A tryptophan sits in a loop of our target, a DUF3368 domain-containing protein from unclassified Bacteroidota, at a site ringed by charged helices. Facing it is an antibody Fv. Every structure and binding effect here is computed rather than observed.

Target sequence: MPVCLPDTSCLIHLDRIDRLDLLRALYDDVRIPPAVRHEYGDAPKGIEVASAPEEMLVRLLRRTVDAGEAEVIARATELDNSHAILDDAAARREASELELTVLGTVGLILRAKQAGHISAVRPLLDALQGSGFWMSDALYQHALRRAGEE

Starting antibody: VH: QVQLVQSGGEVKKPGASVKVSCKASGYTFRGSVISWVRQAPGQGLEWMGWILTRSGGTKYAQKVQGRVSMTIDTHTSTANMELRSLRSDDTAVYYCAKWEESDSRNYETHGMGVWGQGTTVTVSS VL: DVVMTQSPLSLPVTLGQPASISCRSSQSFSHRLRIGAFSWFQQRPGQSPRRLIYKVSNRASGVPDRFSGSGSGTDFTLKISRVEAEDVGVYYCMQRLQHPITFGGGTKVEIK

Predicted structure:
């Protein structure tokens, strides 16, 4: 079971649609670094605040990404098996160049359906849009197709 | 230019229903969010809900839950809001408002950038 | 519900002088996505609201540069550097941090 490392954006968006529960439904071990806790606020129930990752990589990453994103990525490099949950394009690019396993908030929702924790993705994708999460029509249709809900 | 044009004002009796339309032009209707906001005389703004023009998905404010229905007609680029079982305290100006297109770098939509002209609904005995 | 508290409720201002309106939120805007959920609106007498400022400090298209927004955390300010007659109206802050979407109670700006 991989360690789940959600960024602040994932926490905010899931909180907005009242589905923070999906993190612990999918993962036994969910950790946030100090920068994510600072940006988000108090850790949600069942989510651990871990120690800071190594400073050097964090400093390098902060040239292109936010502090929370940098600490998520750096922590992910220190673990053998992790899922970094990142939505920002720059953060996803940095994580992919480091060969990390990256999901977005939409990808997390897809996994929740595939694992049987929700019956449909469409209501949650609509709730995300109504909470201010932007997604292209291509991403929306792709998610529905992957979920078998076209 | 982006425009939202609403239907004309109405006078209703308690217990009746009202349907307010909001016709959009100057942009691609599907893929947006339309919010409905009302303003009682001399009062501030109160959010009633939104509808997604891509799917027709809705979210309603709890105060009007059960009495409100929001719908879309993509052929006419029109959003509709129906409020049933009217009471005197439903007397207000009703606005539709379109959320602006997103900042793609931040994956977010900025709310209520374009507003309709308002529709006055008066509920009196 | 997130409560947005504006002050003052009424703001008489002399033409050409600055005006300042405060909005306090019951929830913090500590991240760029939370900051993106904050806006200021103007409603002139007899008109529909129009958006002045989005993301705390970004002027909407067509809004004069005498309007500026600032703030962080829970405390936000709209400033008019030099009030003009057309600035008379009611100003509202709004949050989209969570549902229901809520507005401040309004600040009525008028010329004294």
């Amino acid at each position: 079971m991989p360690v789940c490392l959600p960024d602040t954006s994932c926490l905010i968006h899931l909180d907005r649609i009242d589905r923070l529960d999906l993190l612990r439904a999918l993962y036994d071990d969910v950790r946030i670094p100090p920068a994510v806790r600072h940006e988000y606020g108090d850790a949600p129930k069942g989510i651990e605040v871990a120690s800071a990752p190594e400073e050097m990589l964090v400093r390098l990453l902060r040239r292109t990404v936010d502090a929370g994103e940098a600490e998520v990525i750096a922590r992910a490099t220190e673990l053998d098996n992790s899922h970094a949950i990142l939505d920002d394009a720059a953060a996803r690019r940095e994580a992919s160049e480091l060969e990390l396993t990256v999901l977005g908030t939409v990808g997390l929702i897809l996994r929740a359906k595939q694992a049987g924790h929700i019956s449909a993705v469409r209501p949650l994708l609509d709730a995300l849009q109504g909470s201010g999460f932007w997604m292209s029509d291509a991403l929306y249709q792709h998610a529905l197709r992957r979920a078998g809900e076209e | 230019q982006v425009q939202l044009v609403q239907s004309g004002g109405e006078v209703k009796k308690p217990g009746a229903s009202v349907k307010v339309s909001c016709k959009a032009s100057g942009y691609t209707f599907r893929g947006s969010v339309i919010s409905w906001v009302r303003q009682a005389p001399g009062q501030g703004l109160e959010w009633m809900g939104w509808i997604l023009t891509r799917s027709g998905g809705t979210k309603y404010a709890q105060k009007v839950q059960g009495r409100v229905s929001m719908t879309i007609d993509t052929h006419t680029s029109t959003a509709n809001m129906e409020l049933r079982s009217l009471r005197s305290d439903d007397t207000a100006v009703y606005y539709c408002a379109k959320w602006e297109e997103s900042d793609s770098r931040n994956y977010e939509t900025h709310g209520m950038g374009v507003w309709g002209q308002g529709t006055t609904v008066t509920v009196s005995s | 519900d997130v409560v947005m508290t504006q002050s003052p409720l009424s703001l008489p201002v002399t033409l050409g002088q600055p005006a300042s309106i405060s909005c306090r939120s019951s929830q913090s805007f500590s991240h760029r996505l939370r900051i993106g959920a904050f806006s200021w609106f103007q409603q002139r007498p007899g008109q529909s609201p129009r958006r002045l400022i989005y993301k705390v400090s970004n002027r909407a298209s067509g809004v004069p540069d005498r309007f500026s927004g600032s703030g962080s955390g829970t405390d936000f300010t709209l400033k008019i550097s030099r009030v003009e007659a057309e600035d008379v109206g009611v100003y509202y802050c709004m949050q989209r941090l969570q549902h229901p979407i809520t507005f401040g109670g309004g600040t009525k700006v008028e010329i004294k």

Numbering is sequential along each chain. Antibody residues are marked heavy or light, and all others, including that tryptophan, W134, belong to the target. The starting antibody is our first lead.

Problem: If you try heavy N106D/Y107N, what would you expect for binding?

Solution: Essentially no predicted change, so the lead stays. Both mutations lie in CDR-H3, where heavy 106 has no lasting contact in either form. Heavy N107 gives up the tyrosine's packing on D87 but keeps the backbone hydrogen bond to W134, suggesting that the ring is dispensable.

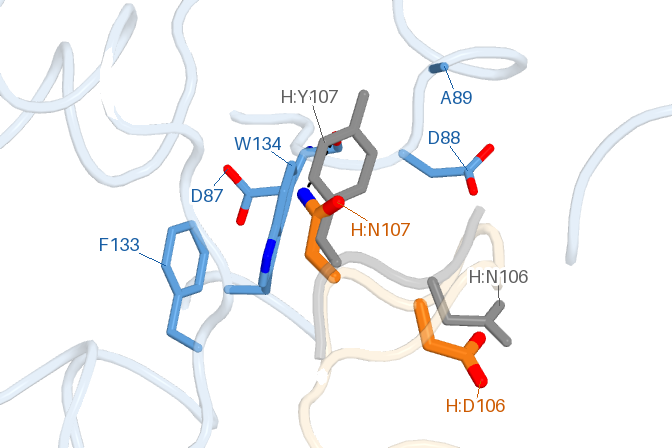
Heavy N106D/Y107N near target D87 and W134, with old side chains gray, new ones orange and target residues blue. Here and below, any dashes link polar atoms that lie close in one sampled model; the text counts only contacts that most of the models share.

Problem: Suppose heavy R54G/S55I and light S30Y are present. Is this predicted to be a poorer binder?

Solution: Yes, far poorer. In the current lead's CDR-H2, heavy R54 forms a salt bridge with D137, hydrogen-bonds to Q129 and rests on Y140, while heavy S55 hydrogen-bonds to D126. Light S30 bonds to the E39 backbone. Glycine and isoleucine cannot supply those polar side-chain contacts, but the variant has no reliable modelled placement, so the cause is uncertain.

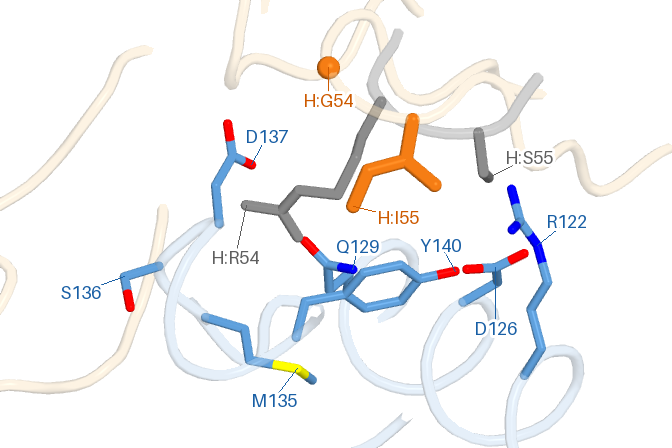
Heavy R54G/S55I near target D126, Q129, D137 and Y140.

Problem: How should heavy G31T/R54Y/S55D rank against the current lead in predicted binding?

Solution: Far below it, with no trustworthy docked structure. Heavy G31, in CDR-H1, only grazes Q129 in the lead. Tyrosine cannot replace the charge that heavy R54 offers D137, and heavy D55 would put an acid beside acidic D126. Either could hurt, though the mutations are not tested separately.

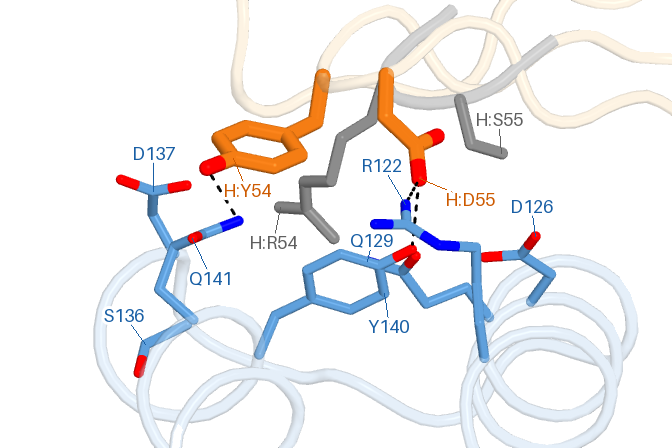
Heavy R54Y/S55D near target D126, Q129 and D137.

Problem: Where does heavy L52A/Y107R with light A37S land relative to the current lead?

Solution: On par in the predictions, and it is not kept. Heavy A52 retains the leucine's contact with D126 but loses Q129. Heavy R107 trades packing on D87 for a hydrogen bond to its backbone, still holding W134, and light S37 adds a bond to R16. Elsewhere, heavy W50 loses its bond to G130. Gains and losses may cancel.

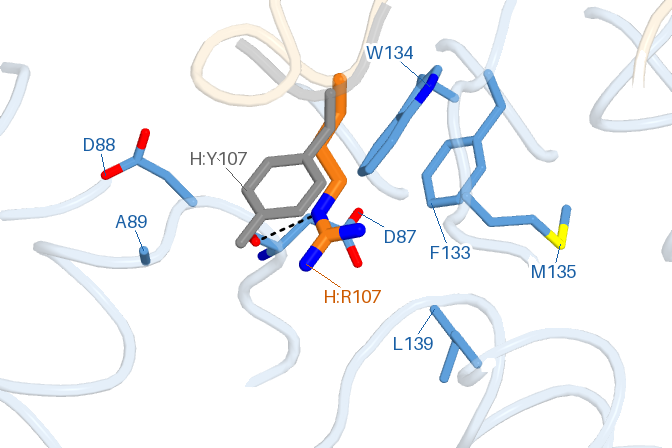
Heavy Y107R near target D87 and W134.

Problem: Does heavy L52R/Y107F with light S30F strengthen or weaken the modelled complex?

Solution: It weakens it greatly, leaving no dependable binding geometry. Heavy L52 normally lies against D126 and Q129, where a long arginine may not fit. Heavy F107 merely drops a hydroxyl, while light F30 replaces a small hydrogen-bonding side chain with a ring. No single mutation can be blamed.

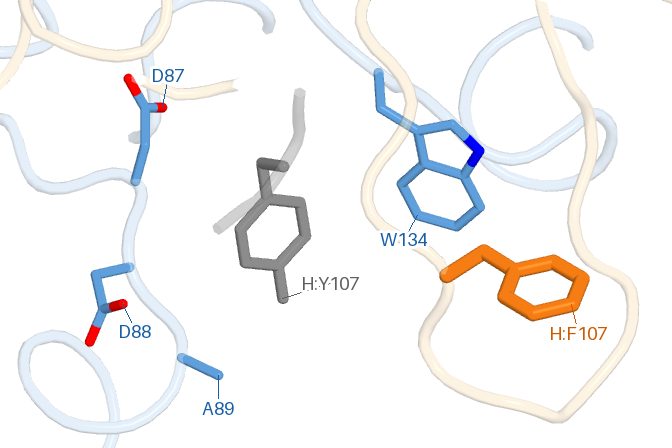
Heavy Y107F, overlaid on the current lead's pose, near target D87 and W134.

Problem: Would swapping the current lead for heavy G57A/Y107N with light V56A improve our hit?

Solution: Yes, a predicted improvement, and all three mutations carry forward. In CDR-H2, the methyl of heavy A57 packs on D126, which glycine hardly reached. Heavy N107 leaves D87 but supplements its backbone pairing with a side-chain bond to the W134 backbone. Light 56 stays out of contact. Heavy Y107N brought no gain in the first round, so heavy A57 is a plausible, unproven contributor.

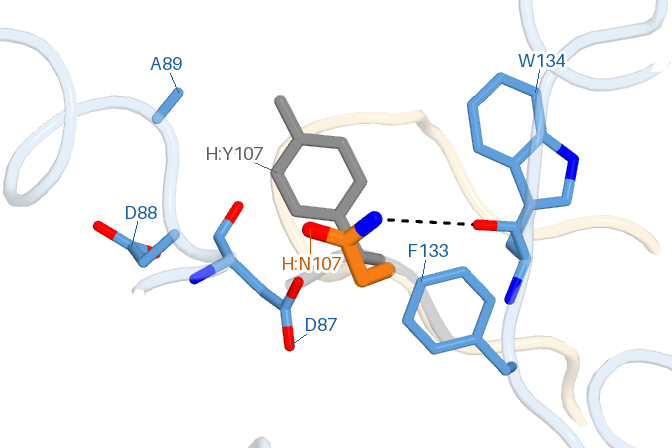
Heavy Y107N near target D87, F133 and W134.

Problem: What would you anticipate for binding from heavy N106D/H110T?

Solution: Essentially no computed change, and the lead stands. Neither CDR-H3 position holds the target before or after. Nearby, heavy T109 gains contact with W134 as heavy S104 loses it, apparently an even trade.

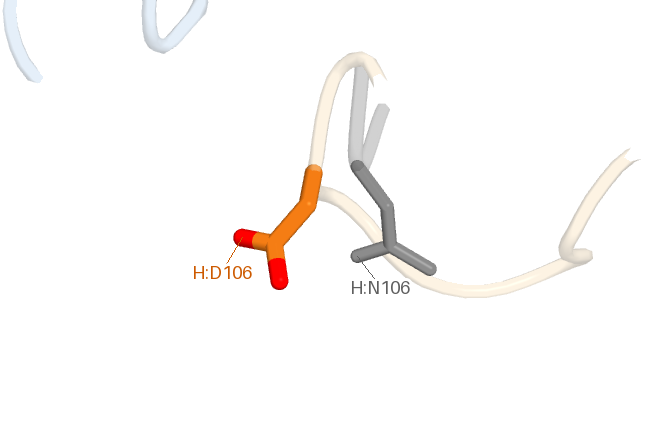
Heavy N106D, with no target residue close enough to draw.

Problem: Suppose we add heavy S55R/N107F and light A37W. Does predicted binding get poorer?

Solution: No, it is about as good as before, so the lead stays. Heavy F107 keeps the backbone pairing with W134 and packs on D87, F133, W134 and L139. Light W37, in CDR-L1, reaches I12, H13 and R16. However, heavy R55 abandons the D126 bond and sits beside the like-charged R122, which may offset the extra packing.

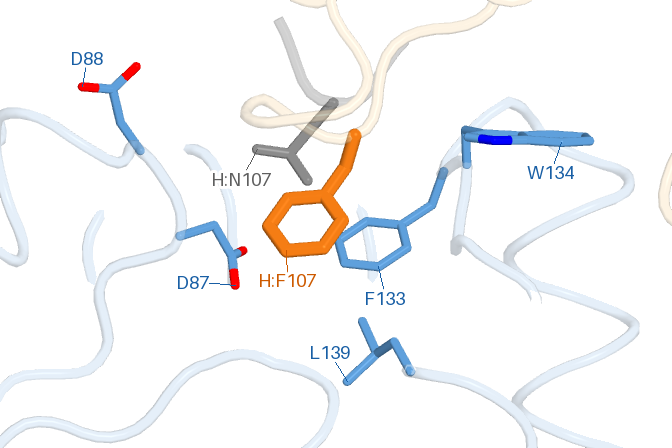
Heavy N107F near target D87, F133, W134 and L139.

Problem: How should heavy L52I/T109I with light R34K be ranked against the current lead?

Solution: Below it in predicted binding. Light K34 keeps the positive charge and the I12 contact but loses arginine's packing and hydrogen bond at Y40, perhaps for want of the broad guanidinium group. Heavy I52 touches Q129 but no longer D126. Heavy I109 keeps its hold on G132 and adds packing on F133 and W134, which does not rescue the combination.

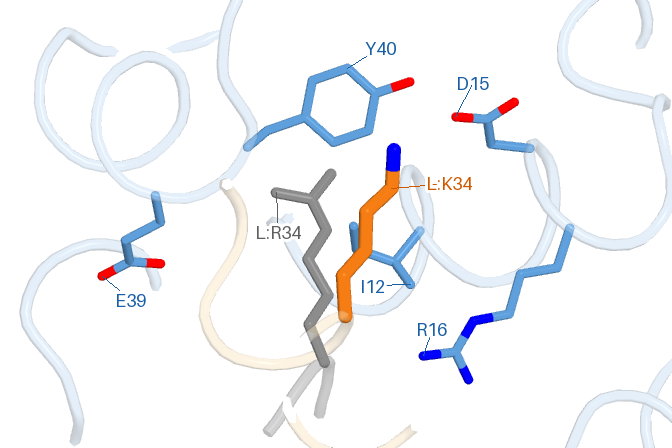
Light R34K near target I12, E39 and Y40.

Problem: Where does light A37S/H99Q land relative to the current lead?

Solution: On par by prediction, so we keep the lead. Light S37 hydrogen-bonds to R16, which alanine only brushed. In CDR-L3, light Q99 preserves histidine's bond to the G130 backbone but gives up packing on S131. Glutamine seems an adequate substitute donor.

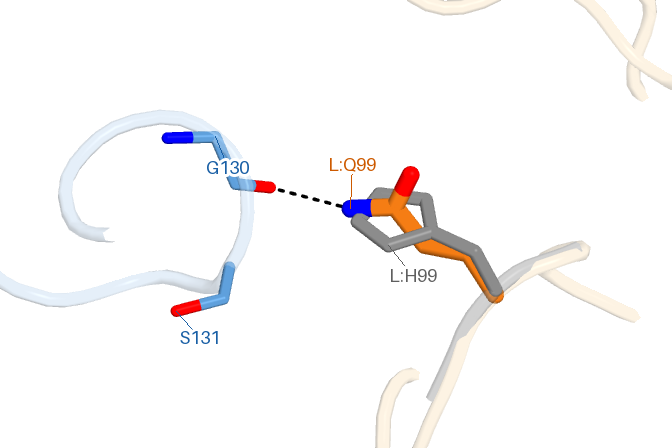
Light H99Q near target G130 and S131.

Problem: Does heavy E108F with light R34I strengthen or weaken the complex?

Solution: The prediction is that it weakens it. Heavy F108 packs on H13, R16 and G132, where glutamate made little contact. Light I34 keeps I12 but loses Y40, and neighboring light L33 lets go of H13 and its bond to R16. Both replacements of light R34 lose Y40 and accompany a decline, which points to that arginine without isolating it.

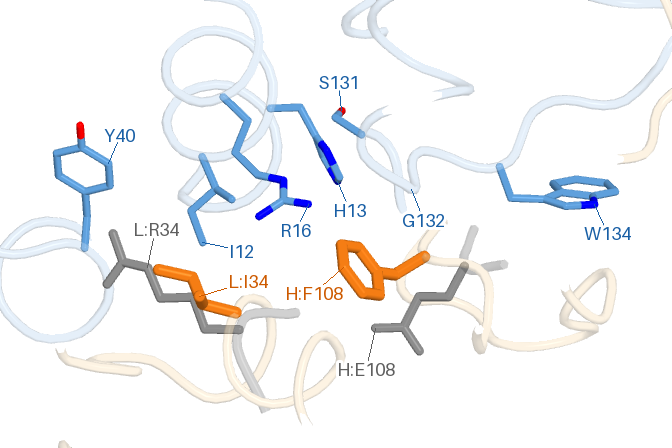
Heavy E108F and light R34I near target I12, H13, R16, Y40 and G132.

Problem: Would moving to heavy S32N with light Q98R improve our hit?

Solution: Yes, predicted binding improves, and this becomes the current lead. Light R98, in CDR-L3, forms a salt bridge with D15, where glutamine had no stable partner. Heavy N32 loses the serine's faint touch on Q129, and elsewhere heavy R105 gains a salt bridge with D88. Better charge pairing is the likely explanation, though both mutations arrive together.

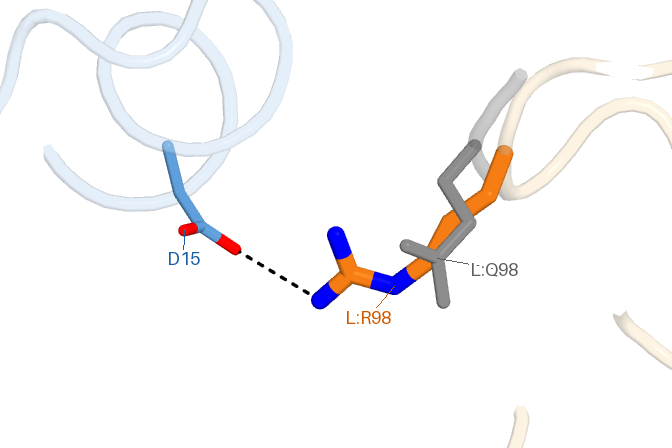
Light Q98R beside target D15.

Problem: If you try heavy E100D/N106D with light I35L, what would you expect for binding?

Solution: Essentially no predicted change, and the lead is retained. None of these positions steadily touches the target in either design. The swaps largely preserve size and probably leave the loops undisturbed.

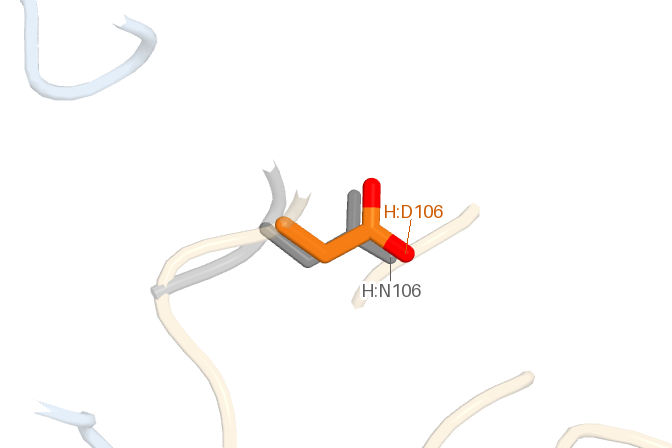
Heavy N106D, with no target residue within drawing range.

Problem: Suppose heavy L52F/N107F is present. Would the antibody be a poorer binder?

Solution: Yes, far poorer by prediction. Heavy F52 keeps D126 and Q129 and reaches Y140, while heavy F107 adds D87 and L139 to its packing. Heavy R30 loses a salt bridge with D137, but the contacts hardly explain so large a drop. Since heavy F107 was tolerated in an earlier combination, the bulk of heavy F52 is the likelier suspect.

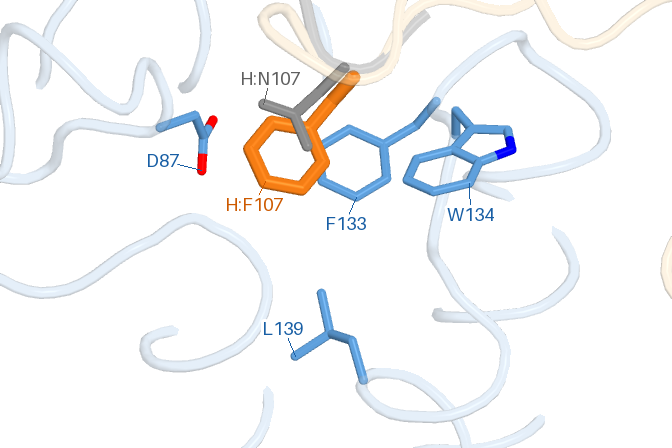
Heavy N107F near target D87, F133, W134 and L139.

Problem: How does heavy L52A with light I35L/H99E rank against the current lead?

Solution: Lower in predicted binding. Heavy A52 loses D126 and only skims Q129, and light 35 remains out of contact. Light E99, normally unable to donate a hydrogen bond, loses histidine's link to the G130 backbone. The heavy W50 bond to G130 and the heavy R105 bridge to D88 also go. Heavy L52A and light I35L each appeared in neutral rounds, so the glutamate may tip the balance.

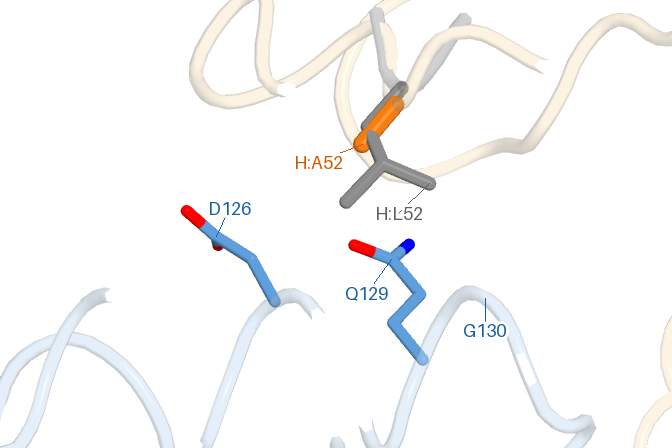
Heavy L52A near target D126, Q129 and G130.

Problem: Where does heavy S55I/R105S land relative to the current lead?

Solution: Below it in the predictions. Heavy I55 exchanges the D126 hydrogen bond for packing on R122. Heavy S105 makes a backbone bond with A89 but forfeits arginine's salt bridges to D66 and D88. Leaving this acidic patch unpaired is a plausible cost, although the two mutations share the result.

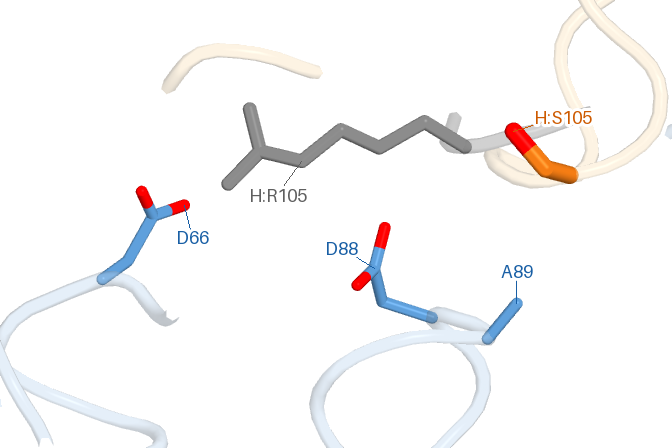
Heavy R105S near target D66, D88 and A89.

The best design overall carries heavy S32N/G57A/Y107N and light V56A/Q98R. It is predicted to bind better than the starting antibody, with a confidently modelled interface.

Final antibody: VH: QVQLVQSGGEVKKPGASVKVSCKASGYTFRGNVISWVRQAPGQGLEWMGWILTRSGATKYAQKVQGRVSMTIDTHTSTANMELRSLRSDDTAVYYCAKWEESDSRNNETHGMGVWGQGTTVTVSS VL: DVVMTQSPLSLPVTLGQPASISCRSSQSFSHRLRIGAFSWFQQRPGQSPRRLIYKASNRASGVPDRFSGSGSGTDFTLKISRVEAEDVGVYYCMQRLRHPITFGGGTKVEIK

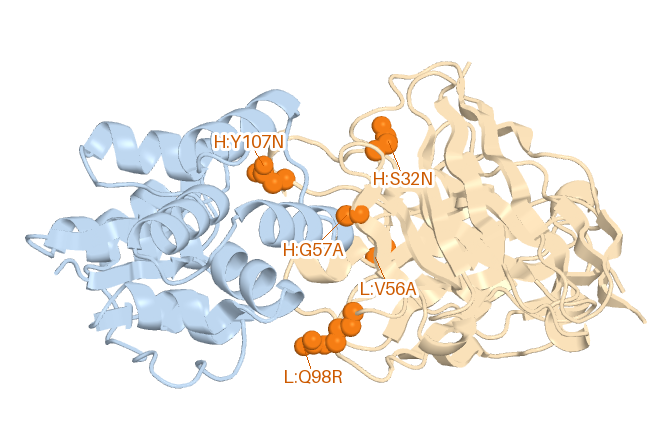
The final complex, with the target pale blue, the antibody pale orange and side chains that differ from the start as orange spheres.

So what does this target want? The predictions favor arginines facing its acids: heavy R30 and R54 at D137, heavy R105 at D66 and D88, light R32 at D66 and E69, and light R98 at D15. They also favor arginine at light 34, reaching Y40, alongside light H31 and L33 packed against the helix around I12.

At D126 and Q129, the favored pattern is leucine at heavy 52, a small hydrogen-bonding serine at heavy 55 and alanine at heavy 57. G130 is covered by heavy W50 and W99, and its backbone suits a donor such as histidine or glutamine at light 99. The loop from G132 to W134 pairs with the backbone of heavy 107 and 109, and several side chains are tolerated at heavy 107.

Mostly on evidence from combined mutations, the predictions argue against bulky residues at heavy 52, acids at heavy 55 or light 99, and replacing heavy R54, heavy R105 or light R34. Extra hydrophobic packing offers no predicted gain in the rounds where it comes at the cost of these polar contacts.